Engineer: Which surface of the target does this nanobody cover?

Analyst: It covers several strands and neighbouring loops of the transcriptional repressor LexA from Peptostreptococcaceae, where hydrophobic and charged residues mix. All structures and binding outcomes here are predictions, with no measurements behind them.

Engineer: The target sequence is: VLDSNKYELGYGVQPEILQIPLVGQVTAGIPILSEHNIEKYIALPANLVKGSDSFALRIKGDSMVNAGILNNDFVIVDKKYQAINNEIVVAIVHNEYATVKRFKKSDDCIILKPENDYMDSIVLNSKDVSIVGIVTGVFRVL

The starting binder is: DVQLQASGGGSVQAGGSLRLSCVASQNIRRFLAFGWYRQVPGSQRERVALINDLREYYAGSVEGRFTISRDNAKNSIYLQMNNLKPEDSAVYYCRAYTSKSYWGQGTQVTVSS

The predicted pose of the binder on its target:
Amino acid sequence: VLDSNKYELGYGVQPEILQIPLVGQVTAGIPILSEHNIEKYIALPANLVKGSDSFALRIKGDSMVNAGILNNDFVIVDKKYQAINNEIVVAIVHNEYATVKRFKKSDDCIILKPENDYMDSIVLNSKDVSIVGIVTGVFRVL
Amino acid sequence: DVQLQASGGGSVQAGGSLRLSCVASQNIRRFLAFGWYRQVPGSQRERVALINDLREYYAGSVEGRFTISRDNAKNSIYLQMNNLKPEDSAVYYCRAYTSKSYWGQGTQVTVSS
């Protein structure tokens, strides 16, 4: 018997459960976590969530398949306004549409790189891209 | 340069269905998002549907009746319009987004009572 008072018999570890908002839209000028933008909450163990302002999004399509992010996956996003190179970001482009891509900044340009062999990177002026957050996790319901 | 060819418009009685198609001159996997817009004379174009790598979005007036989809193999974006109403009558345009955006030519949809 190792540490006999560690309550090995019947002992369980139950991590804290966080309620992560699943948001419906990523649009310019609307707070991500506003009441009307939250569709529901997803319960996750706290050790799987990096930031206190994290939220979830559904993924549509296959632009990030080489990063292991598939159609209908959920991504966990740490809300941030800046990114470092090689992070996967949620970004708003031209204040018109949101996208999920690998991020690189070089000089005054931002490069949004899909992780898909059939897609090309998109080069944008830094002023045309607003970072919403960083993808820190993926989960998939089969 | 990107060209978009929209088609599939026509006349239909209320309650009917139409399917609009938008064929791109380039591989549509190169774009970040696609939209369908409509315009009644004297009004601004309104977005009725958008598809990106997060989800499909719809205007409230068409939700549950219209479906946007994409077919990468055919370089095509579709708008399936069901249970059409006279107020859906408009010229419909497709739009593709990359670092710029590009518009297709319009296709007329007319829904009669």

Binder L32, in CDR1, rests against target Y97 and I122. Characterise the binding outcome of L32D.

Analyst: Predicted binding improves greatly, and this mutant becomes the parent sequence. Aspartate keeps that packing, hydrogen-bonds to target Y97 and T99, and forms a salt bridge with target K101. It probably satisfies polar groups that leucine cannot.

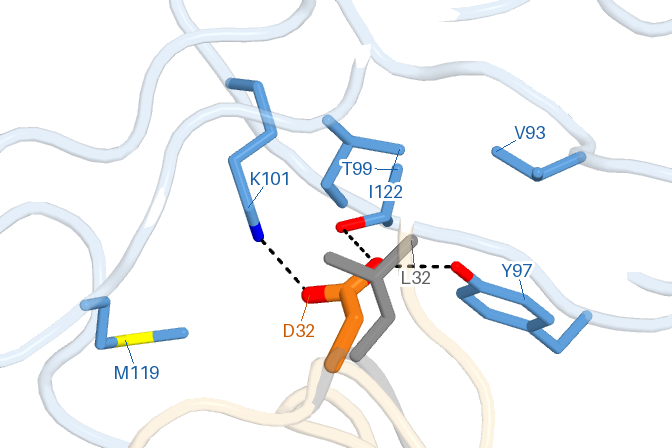
L32D, with the old side chain gray, the new one orange, and target residues including Y97, T99 and K101 blue. Here and below, any dashes link polar atoms that lie close in one sampled model; the text counts only contacts that most of the models share.

Engineer: Binder Y97, in CDR3, lies against target E96 and the target's own Y97. Does binding get worse or better with Y97L?

Analyst: Most likely neither, by prediction, so the parent sequence stays. Leucine only grazes those residues, suggesting that tyrosine is dispensable here.

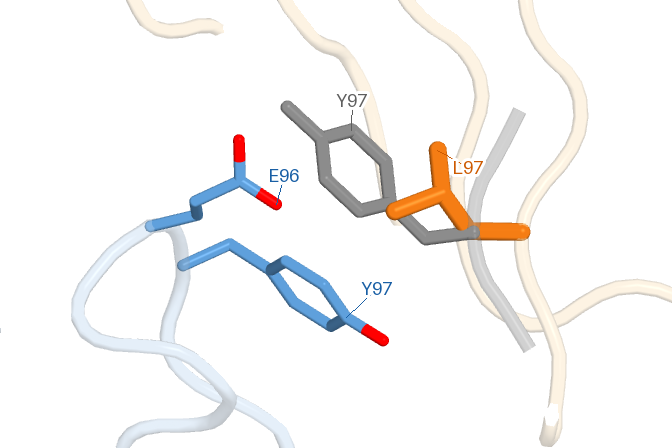
Y97L beside target E96 and Y97.

Engineer: Binder R30, in CDR1, forms a salt bridge with target D120. Imagine a mutant differing only by R30Y. How does its affinity compare?

Analyst: Predicted affinity is lower. Tyrosine leans on target Y118 and M119, which apparently does not repay the lost charge pair.

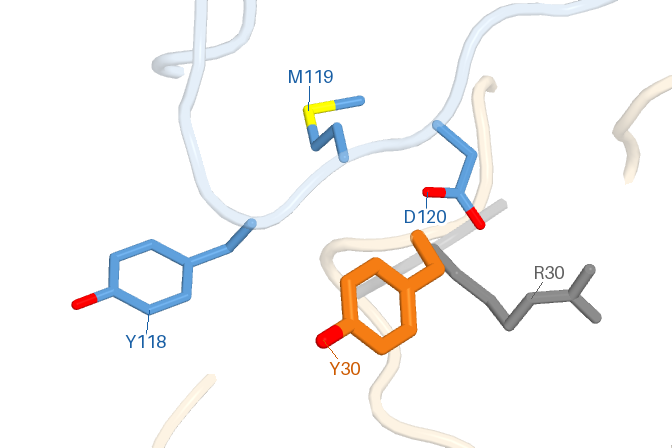
R30Y near target Y118, M119 and D120.

Engineer: Binder A33, in CDR1, touches target Y97. What is the outcome of A33E?

Analyst: Predicted binding is severely impaired. No reliable bound arrangement emerges, so contacts cannot explain it, though a longer, charged side chain may fit poorly against that ring.

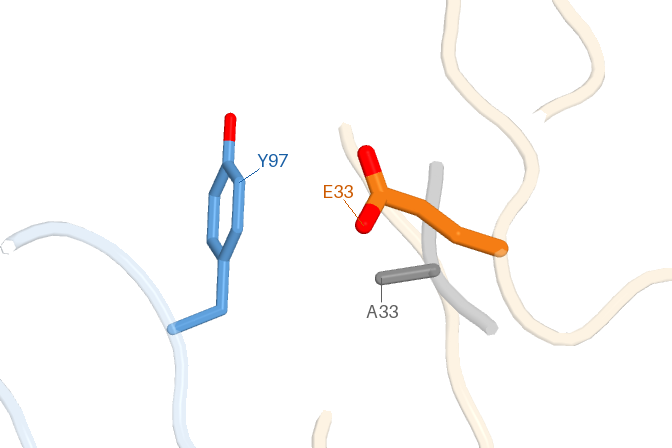
A33E beside target Y97.

Engineer: Binder N52, in CDR2, hydrogen-bonds to the backbone of target A98, and binder Y97 touches target E96 and Y97. Is N52L+Y97E worse or better?

Analyst: Much worse, the prediction says, with no dependable placement. Leucine cannot make that side-chain bond and glutamate might repel target E96, but the effects cannot be separated.

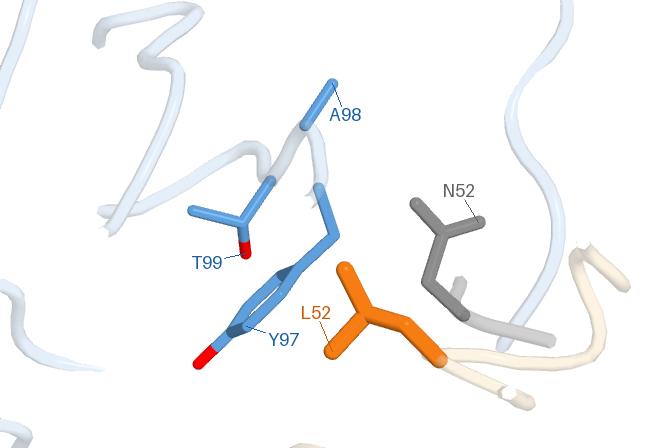
N52L with target Y97, A98 and T99.

Engineer: Binder S99, in CDR3, hydrogen-bonds through its backbone to target H94 and also bonds to the backbone of target V123. How does S99D compare?

Analyst: Expected affinity is far lower. The binder's position is uncertain, so I can only infer that this spot suits serine's small, neutral hydroxyl.

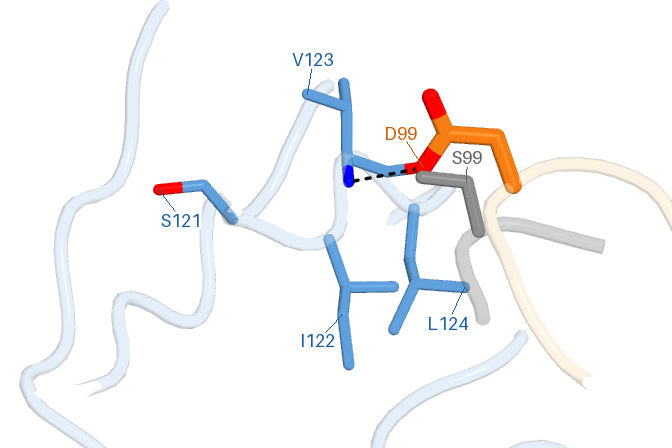
S99D near target I122, V123 and L124.

Engineer: Return to binder N52 and its bond to the target A98 backbone. Characterise N52Y.

Analyst: Modelled binding is impaired. Tyrosine bonds to the backbone of target V26 instead and contacts target Y97 and A98, while binder L50 loses touch with target Y97. The ring may disturb the local fit.

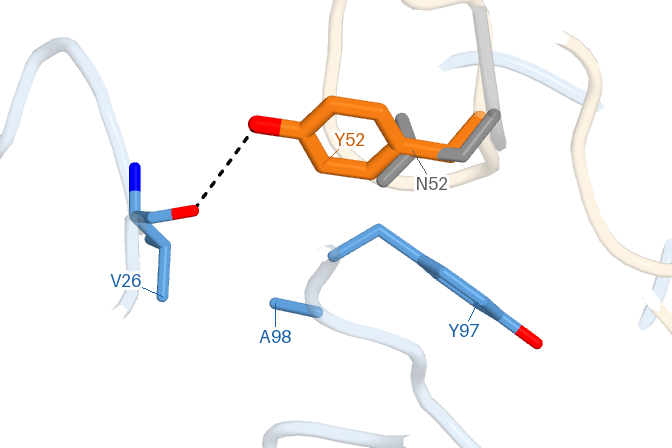
N52Y among target V26, Y97 and A98.

Engineer: Binder A33 meets target Y97, while binder D53, in CDR2, pairs backbones with target K60 and hydrogen-bonds to target S63. Is A33F+D53S worse or better?

Analyst: Far worse in the prediction, which gives no trustworthy complex. Crowding by phenylalanine or loss of the aspartate could each contribute.

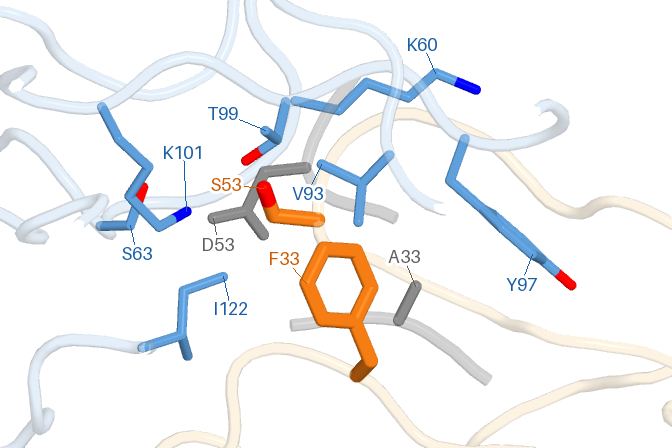
A33F+D53S with target K60, S63, Y97 and K101.

Engineer: Binder D32 engages target Y97, T99, K101 and I122, and binder Y97 meets target E96 and Y97. How does D32Y+Y97R compare?

Analyst: Computed affinity is lower. The new tyrosine bonds to the target backbone from D120 to I122, and the arginine engages target H94 and E96. However, the salt bridges to target K101 and D120 disappear, and binder framework residues Y37 and R47 release target E96. Those losses may outweigh the gains.

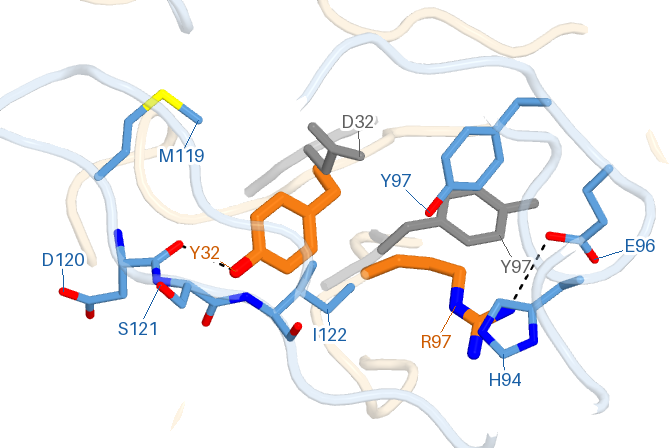
D32Y+Y97R with target H94, E96, D120 and I122.

Engineer: Binder R55, in CDR2, touches target G24, bonds to its backbone and pairs with target E39. Characterise R55G.

Analyst: Predicted binding is greatly improved, and R55G joins L32D in the parent sequence. Glycine merely brushes target K60, and binder E56 loses its salt bridge to that lysine, but binder R30 gains packing and a backbone bond with target D120. Removing a bulky side chain may let the binder settle better elsewhere.

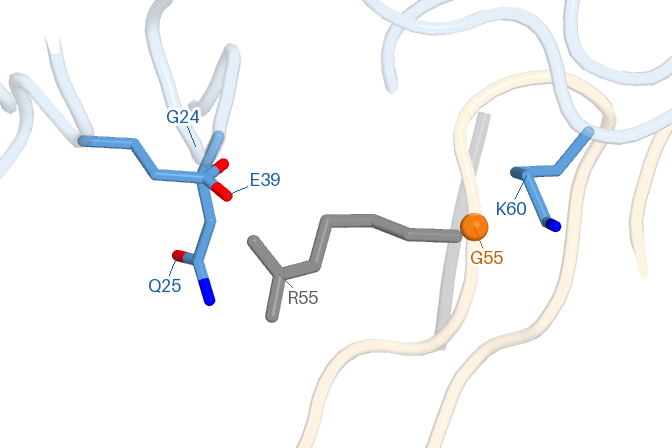
R55G near target G24, E39 and K60.

Engineer: With binder G55 just reaching target K60 and binder A33 against target Y97, is A33V+G55Y worse or better?

Analyst: Much worse, as modelled. Both new side chains touch target Y97, and the tyrosine also meets target Q25, while binder L50 and Y57 lose their respective contacts with those residues. Added bulk may displace them, though neither mutation is isolated.

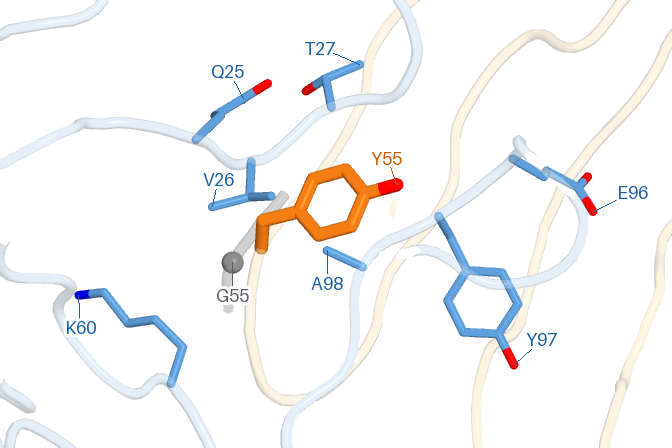
G55Y with target Q25, K60 and Y97.

Engineer: Binder R30 now holds target D120 by charge, packing and a backbone bond. How does R30Y compare with this parent sequence?

Analyst: Predicted affinity is again lower. Tyrosine trades those interactions for contact with target Y118, supporting the idea that this acidic site prefers arginine.

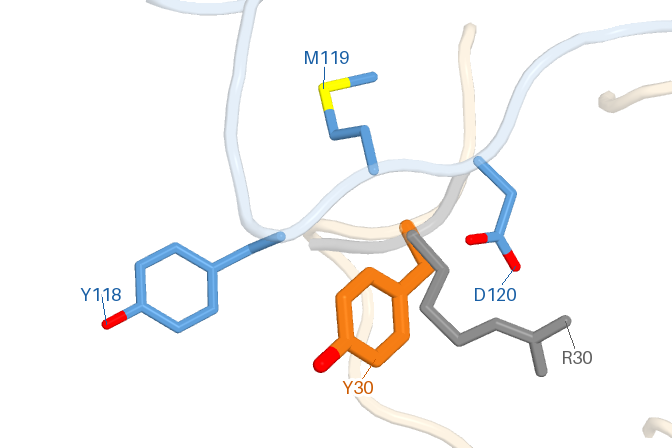
R30Y beside target Y118, M119 and D120.

Engineer: Binder D32 bonds to target Y97, T99 and K101, and binder D53 lies along the target loop from K60 to S63. Characterise D32E+D53E.

Analyst: Computed binding is severely impaired. Most local contacts survive, but E32 lacks the hydrogen bond to target Y97, and binder R30 loses its packing and backbone bond with target D120. Charge is unchanged, so extra length at either position is the likely cause.

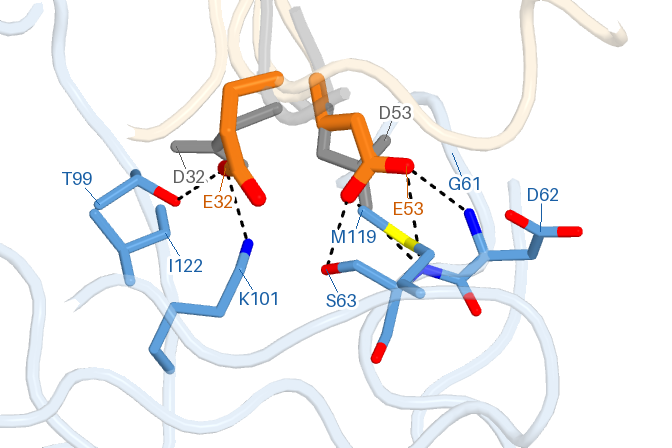
D32E+D53E with target D62, S63, T99 and K101.

Engineer: Binder L54, in CDR2, sits among target L57, A98 and V100. Does binding get worse or better with L54Y?

Analyst: Far worse, by prediction. Tyrosine additionally reaches target V26 and I59, but binder R30 loosens its hold on target D120. Placing a hydroxyl in this hydrophobic patch may be costly.

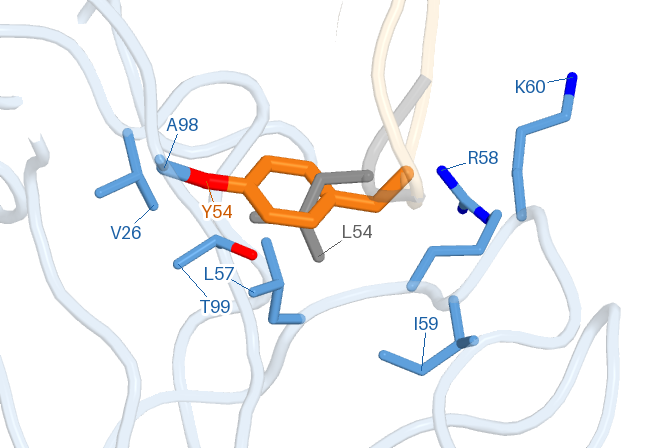
L54Y among target V26, L57, I59 and A98.

Engineer: Binder S99 still bonds to target H94 and V123. Imagine S99Y alone. How does it compare?

Analyst: Expected affinity is much lower. The backbone bond to target H94 remains, but the bond to target V123 goes, as does binder D32's bond to target T99. Tyrosine is probably too large to replace serine here.

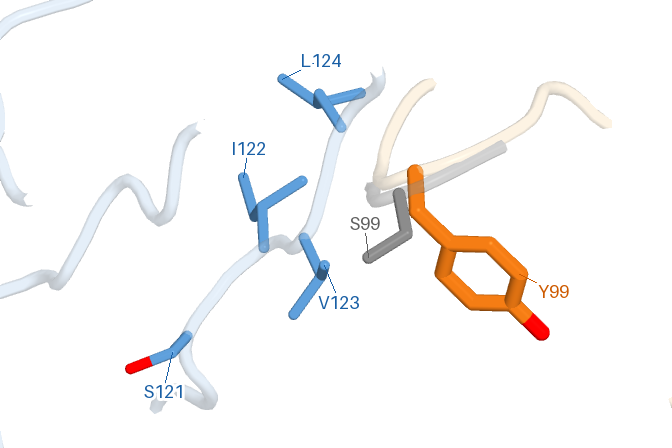
S99Y near target I122, V123 and L124.

Engineer: Binder L54 contacts target L57, A98 and V100, while binder Y97 now hydrogen-bonds to target E96 and touches target Y97. Characterise L54F+Y97W.

Analyst: Predicted binding improves, and both mutations enter the parent sequence. Phenylalanine keeps leucine's contacts and adds target I59, V90 and T99, while tryptophan lies against target E96 and Y97. Binder D53 gains hydrogen bonds to target T99 and V100. Fuller packing probably helps, but neither mutation can take sole credit.

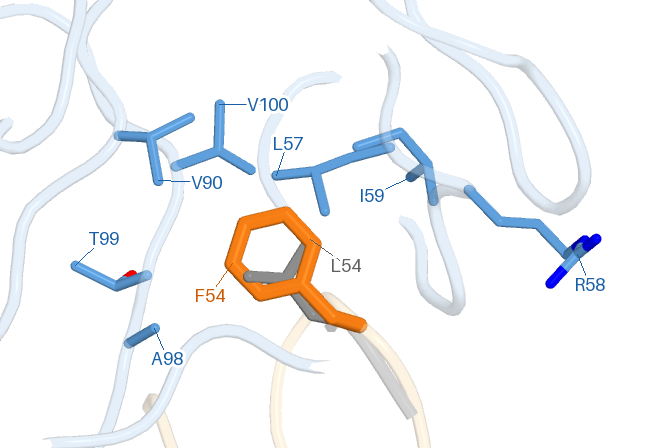
L54F among target L57, I59, V90 and V100.

Engineer: With binder F54 covering that hydrophobic patch, is F54Y worse or better?

Analyst: Much worse, as computed. Tyrosine hydrogen-bonds to the backbone of target V100 but loses target I59 and V90. As with L54Y, burying the hydroxyl seems to cost more than it returns.

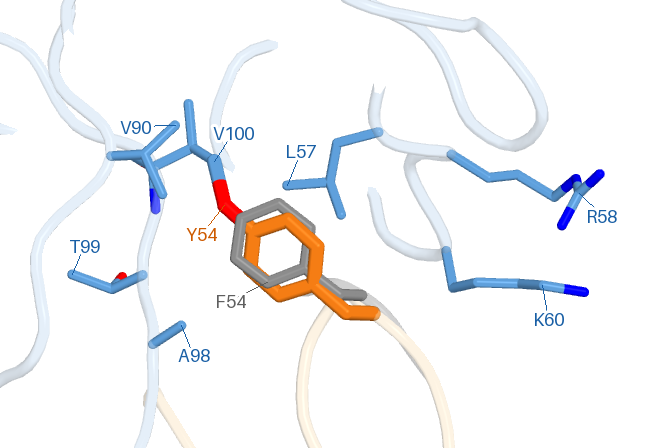
F54Y with target L57, V90, A98 and V100.

Engineer: Which design is best overall?

Analyst: L32D+L54F+R55G+Y97W, which has a confidently modelled interface and is predicted to bind far better than the start. Its sequence is: DVQLQASGGGSVQAGGSLRLSCVASQNIRRFDAFGWYRQVPGSQRERVALINDFGEYYAGSVEGRFTISRDNAKNSIYLQMNNLKPEDSAVYYCRAWTSKSYWGQGTQVTVSS

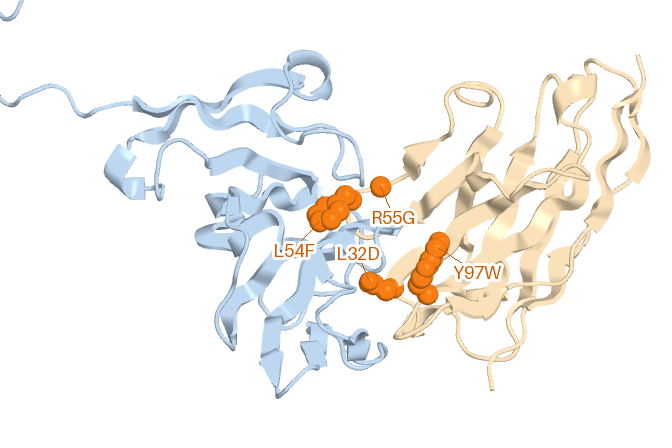
The final complex, with the target pale blue, the binder pale orange and the changed side chains as orange spheres.

Engineer: What does this target want from a binder?

Analyst: The predictions favor short acidic side chains at binder positions 32 and 53, facing target T99 and K101, and arginine at 30 for target D120. They favor a hydrophobic side chain at binder 54 against target L57, I59, V90 and V100, with phenylalanine doing best in combination with tryptophan at binder 97. Target E96 is held by binder Y37, R47 and R95.

Elsewhere on the binder they favor small residues: alanine at 33, glycine at 55, and asparagine at 52 and serine at 99 for bonding to the target backbone. They argue against adding bulk at those positions, placing tyrosine at 30 or 54, or lengthening both aspartates together.